# A nanobody against the helices of FAM136A

Target, protein FAM136A from Anatidae: MAEEAQGRVQAAVESAVQELERDSIRGMQGAMFRCSARCCENSTASMQQVQQCIERCHAPLAQAQAIVTGELERFQDRLSRCTLHCNDKAKDALEAGGTEARVRAQLDACVAACGDDHLRLIPAMAKKMKDSLAALRQ

Starting binder, a 118-residue nanobody: QVQLVESGGGLVQAGGSLRLSCVVSGSLLYLGNMGWYRQAPGKQRELVAAIGIFNFTNYVDSVKGRFTISKDNAKKTVYLQMNSLKPEDTADYFCNLPSRSSGRKDVWGQGTQVTVSS

Here is the predicted structure of the unmutated complex.
Amino acid sequence: MAEEAQGRVQAAVESAVQELERDSIRGMQGAMFRCSARCCENSTASMQQVQQCIERCHAPLAQAQAIVTGELERFQDRLSRCTLHCNDKAKDALEAGGTEARVRAQLDACVAACGDDHLRLIPAMAKKMKDSLAALRQ
Amino acid sequence: QVQLVESGGGLVQAGGSLRLSCVVSGSLLYLGNMGWYRQAPGKQRELVAAIGIFNFTNYVDSVKGRFTISKDNAKKTVYLQMNSLKPEDTADYFCNLPSRSSGRKDVWGQGTQVTVSS
């Protein structure tokens, strides 16, 4: 139950990352290479100037990776807080005299609900990331 | 809580190969940015290789063409394939999970020793 919910969330995150790479990141990588090629066409630029030009071409892709990493970290933190709360409730129930079997069932249900709630957030998170990456293309 | 456990180090002759593994345990849902660092005796820890969430890689110049970083999200494992090893590659190798949040620390493994004999 709890393990199945975690697996579904993990698979959905992986799918969203793969889709985001295909739909947004790959195009940005292509643009970076075209930008870099244009830097090399300036025959009067110094070696250092060409390198600096190329480095500027890489900035949008680096920013995109940082945005996605940050969103995934925030998502994971949110889910971790949810499951930590479940663990606290289970500990309280044991201290209040609950049976191990009943408390385990309550814990499993709580963690599964955390997974299901966060699974529903992934499409919106993916859209937010895609919109943020589109803003970088300006 | 996330833990990193490195393995695969050892003694190897110059020109040889080793493959390091870093297994990530705990509640991490997806491998984000990961890195391999090394520290030789008496030296500061230096980045060796990094891999981002979209598998873009970065290497220190001294290992380019010889080392390859990769990851397997299903296994929560990051690898460092080290080929054409040189005595100057001798060091403790550490896996790193960097944190973007100022209130969160990077996660480090305990390290694995690589010794390259001439």

The site lay on target helices, spanning Q6 to Q29 and L61 to T83. Numbering runs sequentially along each chain, without an antibody scheme. All structures and binding effects here were computed, not measured in a laboratory.

Each step changed the template, the best design so far. Changed positions belong to the binder, and the residues they touch belong to the target.

## The CDR3 edge and the CDR2 patch

Step 1 changed R to V at position 100 and R to N at 104. In CDR3, R100 had packed against target E73 and made a backbone hydrogen bond with it, while R104 formed a salt bridge with D77. The variant's affinity probably sank below the template's. No reliable pose emerged, but removing positive charge beside this acidic edge may have been costly.

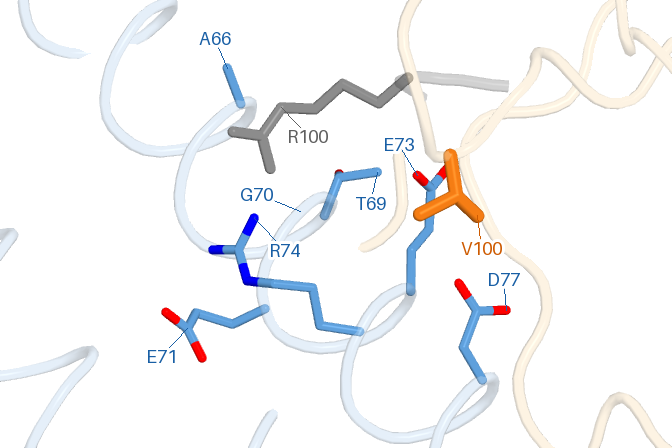
R to V at 100, overlaid on the earlier pose near target E73 and D77, with the old side chain gray, the new orange and target residues blue. Here and below, any dashes link polar atoms that lie close in one sampled model; a bond that most other predictions lack is treated as absent in the text.

Step 2 changed S to I at 27, F to Q at 54 and S to V at 99. S27 had grazed target Q76 and S80, and S99 had grazed E73. F54, in CDR2, lay against V17, L20, E21, I25, Q65 and V68. Predicted affinity fell sharply, and the binder could not be placed with confidence. The likeliest cause was putting a polar amide on that largely hydrophobic patch.

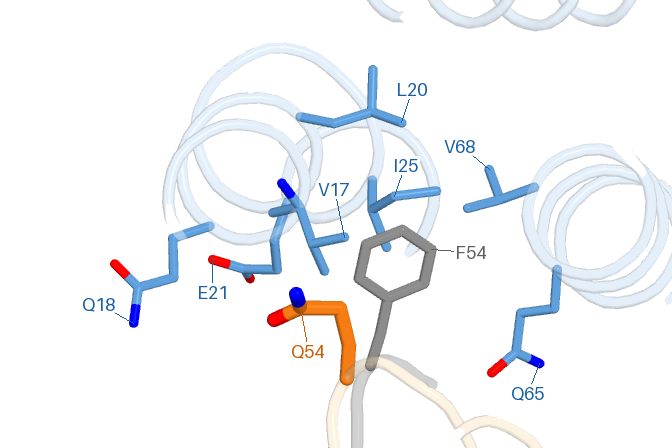
F to Q at 54, overlaid on the earlier pose near target V17, L20, I25 and V68.

Step 3 changed Y to M at 30 and I to Y at 53. Y30, in CDR1, had covered target V13, E14 and V17, while I53 met V17, V68 and L72. The variant was predicted to associate less readily than the template. Its pose was uncertain, though tyrosine may have been too bulky for isoleucine's place.

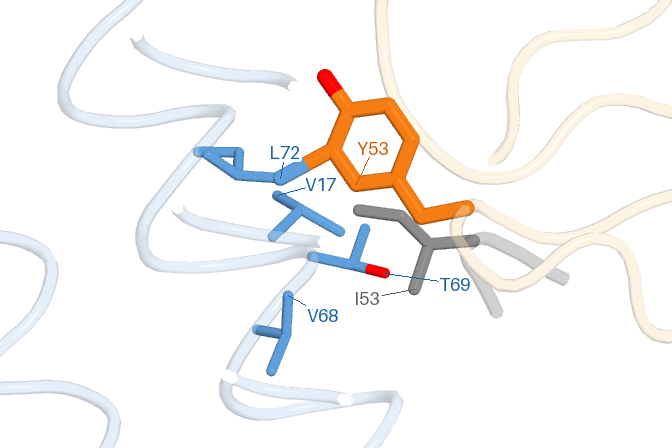
I to Y at 53, with target V17, V68 and L72.

## CDR1 and its neighbours

Step 4 changed L to H at 29, I to V at 53 and S to Y at 99. L29 had packed on target V9, Q10, F75, Q76 and L79, with a backbone hydrogen bond to Q76. I53 sat on its hydrophobic patch, and S99 brushed E73. Affinity probably stayed level, and the template was kept. The binder adopted a different pose: H29 had no stable partner, V53 met T83, and Y99 met N87, D88 and K91. This said little about the original site.

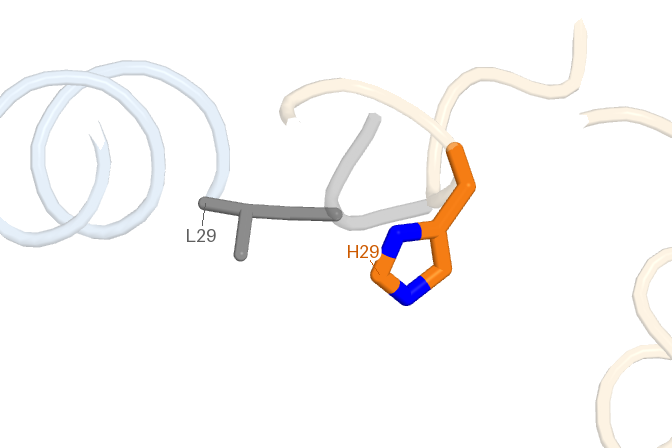
L to H at 29, with the old binder overlaid on the new pose and no target residue close enough to draw.

Step 5 changed only L to R at 29, the leucine lying against target V9, Q10, F75, Q76 and L79. Predicted affinity went up, and the variant became the template. R29 gave up that packing and made a backbone hydrogen bond with Q10. The contacts alone did not explain the gain, although the loop may have settled more favorably.

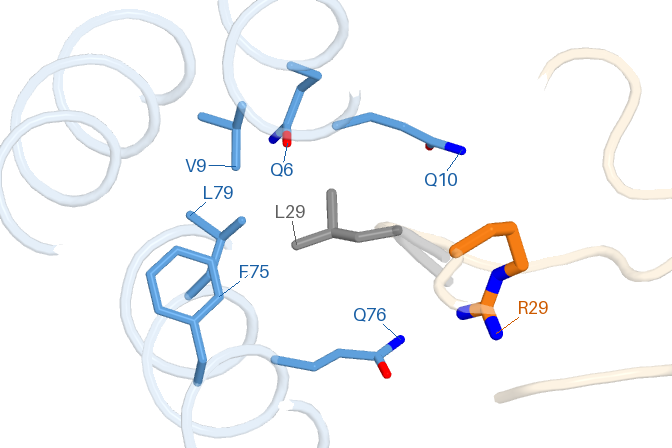
L to R at 29, with target Q10, F75, Q76 and L79.

Step 6 changed R to F at 29 and I to A at 53. R29 had bonded to target Q10, and I53 now packed on V17 and L72. The variant was expected to associate less readily. The pose shifted, F29 rested on Q6 and L79, and A53 hardly reached V17 and L72. Losing either the hydrogen bond or isoleucine's bulk could have been responsible.

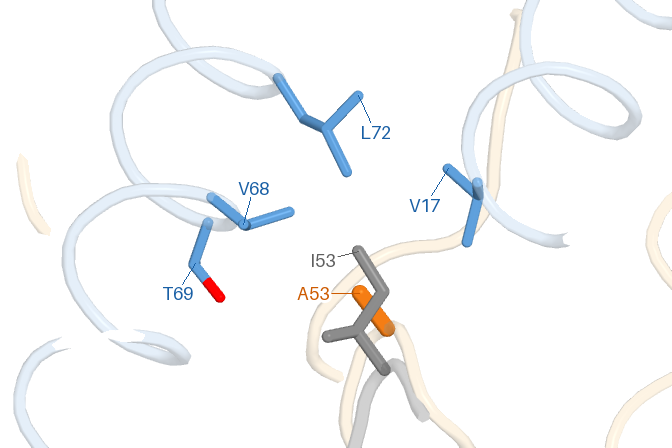
I to A at 53, with target V17 and L72.

Step 7 changed Y to F at 30 and G to Y at 32. In this template Y30 lay on target L72 and Q76, while G32 had no lasting contact. Affinity probably rose, and both changes were carried forward. F30 packed on Q10, V13, F75 and Q76, and Y32 reached T69 and E73. Shedding a hydroxyl may have suited the greasy surface around V13 and F75, while the added ring covered more helix. Their contributions were not separated.

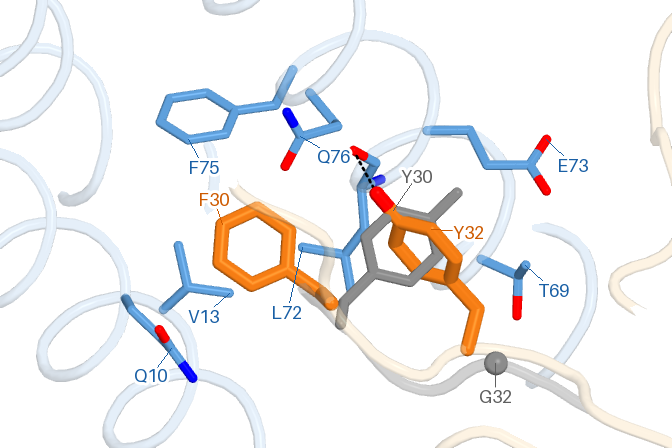
Y to F at 30 and G to Y at 32, with target V13, T69, E73 and F75.

Step 8 changed N to S at 33, where asparagine had skimmed target T69. Predicted affinity stayed about the same, so N33 remained. Serine skimmed T69 too, suggesting that either small polar residue would serve.

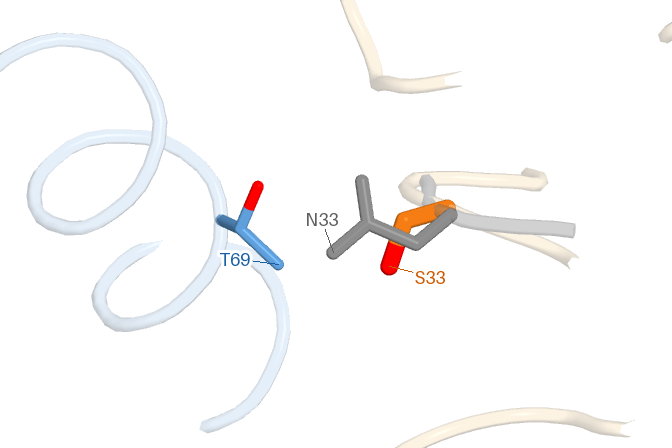
N to S at 33, with target T69.

## Across the binding loops

Step 9 changed L to I at 28 and F to P at 56. L28 had grazed target Q76, while F56, in CDR2, packed on I25, Q29, L61 and Q65. The variant was predicted to associate far less readily. I28 gained packing on Q6, V9, Q10 and L79 and a backbone hydrogen bond to Q76. However, P56 only brushed Q65, and binder I53 lost L72. Removing the ring and constraining the CDR2 backbone probably outweighed those gains.

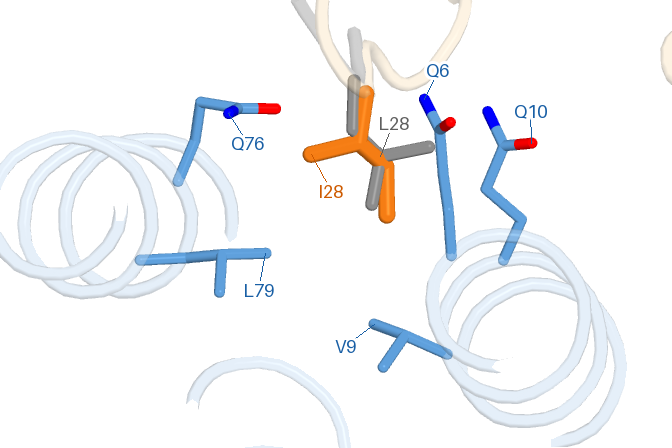
L to I at 28, with target Q6, V9, Q10, Q76 and L79.

Step 10 changed I to A at 53, R to P at 100 and S to N at 101. I53 had packed on target V17 and L72, and R100 on T69 and E73, while S101 had no regular partner. Affinity probably sank far below the template's. In a shifted pose, A53 scarcely met its old partners, P100 kept only E73, and N101 grazed D77. Binder Y32 lost T69 and F54 lost Q65, so the shortened side chain at 53 may have unseated its neighbours.

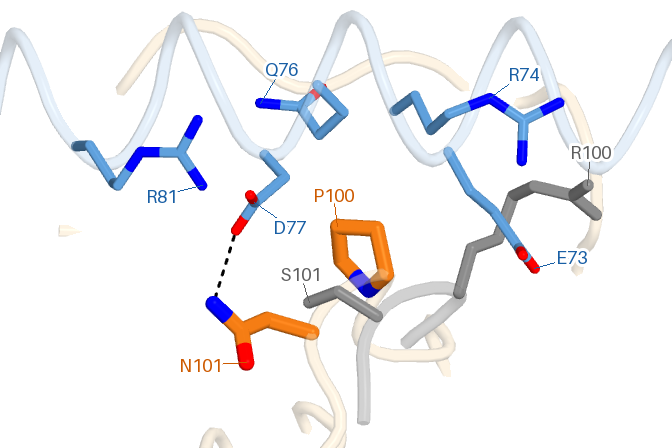
R to P at 100 and S to N at 101, with the old binder overlaid on the new pose, near target E73 and D77.

Step 11 changed L to T at 28, F to H at 30 and Y to H at 32. L28 had brushed target Q76, F30 had covered Q10, V13, F75 and Q76, and Y32 had covered T69 and E73. Predicted affinity dropped steeply, with no trustworthy pose. Smaller, more polar side chains probably replaced this packing poorly.

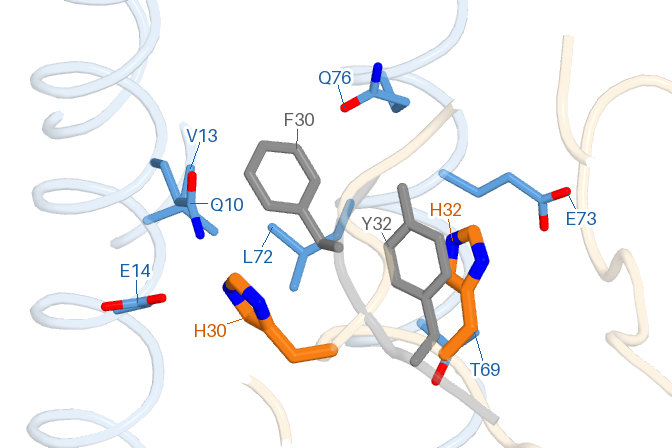
F to H at 30 and Y to H at 32, with target V13, T69, L72 and E73.

Step 12 changed R to P at 100, S to N at 101 and S to G at 102. R100 had lain on target T69 and E73, and neither serine held a contact. The variant was predicted to associate more readily and became the template. P100 kept both partners, N101 brushed G70 and R74, and G102 stayed free. Binder F30 gained L72, and R104 formed a salt bridge with E73, perhaps because proline and glycine reshaped CDR3. The contrast with step 10 could reflect keeping I53, adding G102, or both.

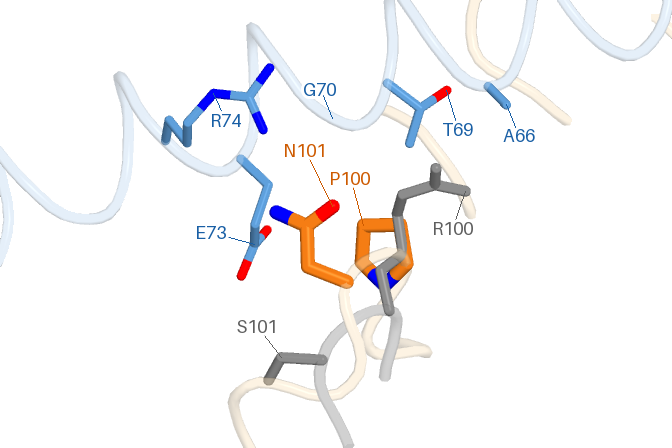
R to P at 100 and S to N at 101, with target T69, G70, E73 and R74.

## Around target T69 and the acidic edge

Step 13 changed L to A at 31 and N to G at 33. L31 had no steady target contact, and N33 only grazed T69. Affinity probably fell far below the template's. Neither new residue held a contact, binder F54 lost L20, and the R104 salt bridge with E73 disappeared. The original pair may have supported the loops' shape.

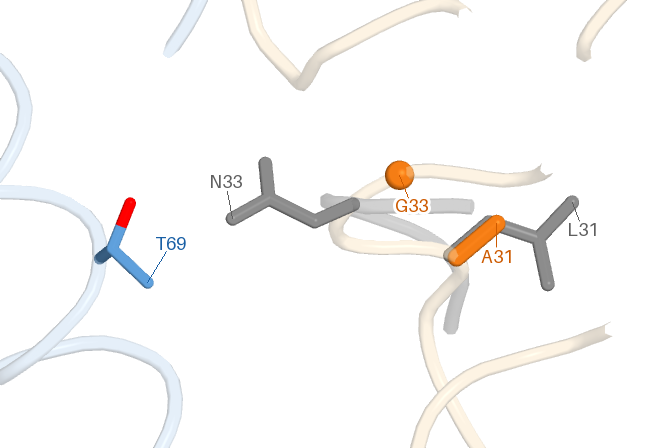
N to G at 33 and L to A at 31, with target T69.

Step 14 again changed L to A at 31 and N to G at 33, adding G to E at 103. Of the old residues, only N33 had touched the target, lightly at T69. Predicted affinity again dropped steeply. A31 and G33 held no contacts, binder F30 lost L72, and E103 sat near the like-charged target D77. Repulsion was plausible, but the other changes had already produced a large predicted loss without it.

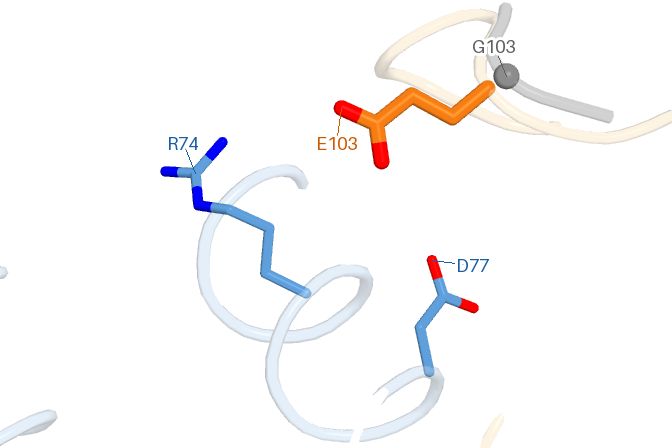
G to E at 103, with target R74 and D77.

Step 15 changed L to F at 31 and Y to N at 32. L31 had no regular partner, while Y32 now packed on target T69, L72 and E73. The variant was expected to associate less readily. F31 found no partner either, and N32 only skimmed T69 and E73. Losing the ring was the simplest explanation, though F31 may also have disturbed the loop.

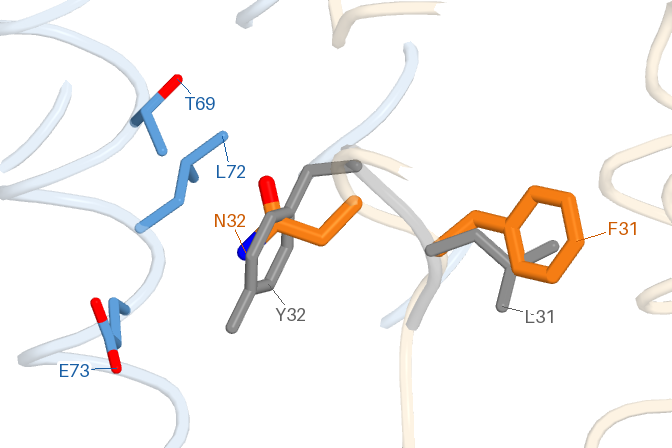
Y to N at 32 and L to F at 31, with target T69, L72 and E73.

## What this target wants from a binder

The best design came from step 12 and carried R29, F30, Y32, P100, N101 and G102. Its predicted binding was far better than the start's, with moderate confidence in the modelled interface.

Final binder: QVQLVESGGGLVQAGGSLRLSCVVSGSLRFLYNMGWYRQAPGKQRELVAAIGIFNFTNYVDSVKGRFTISKDNAKKTVYLQMNSLKPEDTADYFCNLPSPNGGRKDVWGQGTQVTVSS

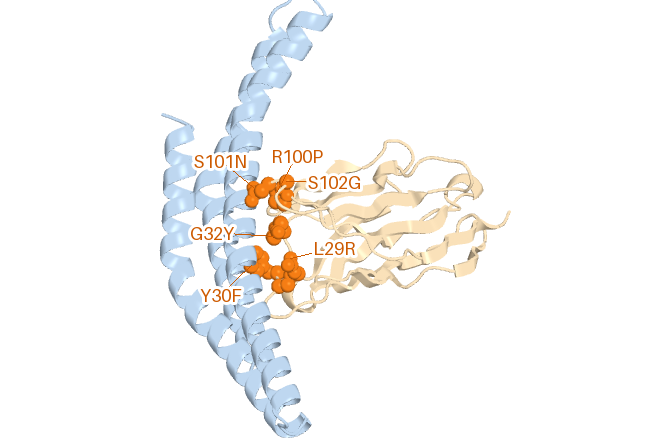
The final complex, with the target pale blue, the binder pale orange and side chains differing from the start as orange spheres.

The predictions favored broad aromatic and hydrophobic coverage of the helices. In CDR2, that meant F54 over target V17, L20, I25 and V68, F56 over I25 and L61, and a medium-sized aliphatic, I53, against V17 and L72. In CDR1, it meant F30 against V13, L72 and F75, and Y32 across T69, L72 and E73. Arginine was preferred to leucine at 29, although it held no steady contact in the final model. In CDR3, the favored arrangement was P100 against T69 and E73, followed by N101 and G102, with positively charged R104 pairing with E73.

The predictions argued against swapping those rings for smaller or more polar residues, putting alanine or tyrosine at 53, and trimming L31 and N33 together. Negative charge near target D77 also looked unpromising. These warnings all came from combined changes, so each was an inference.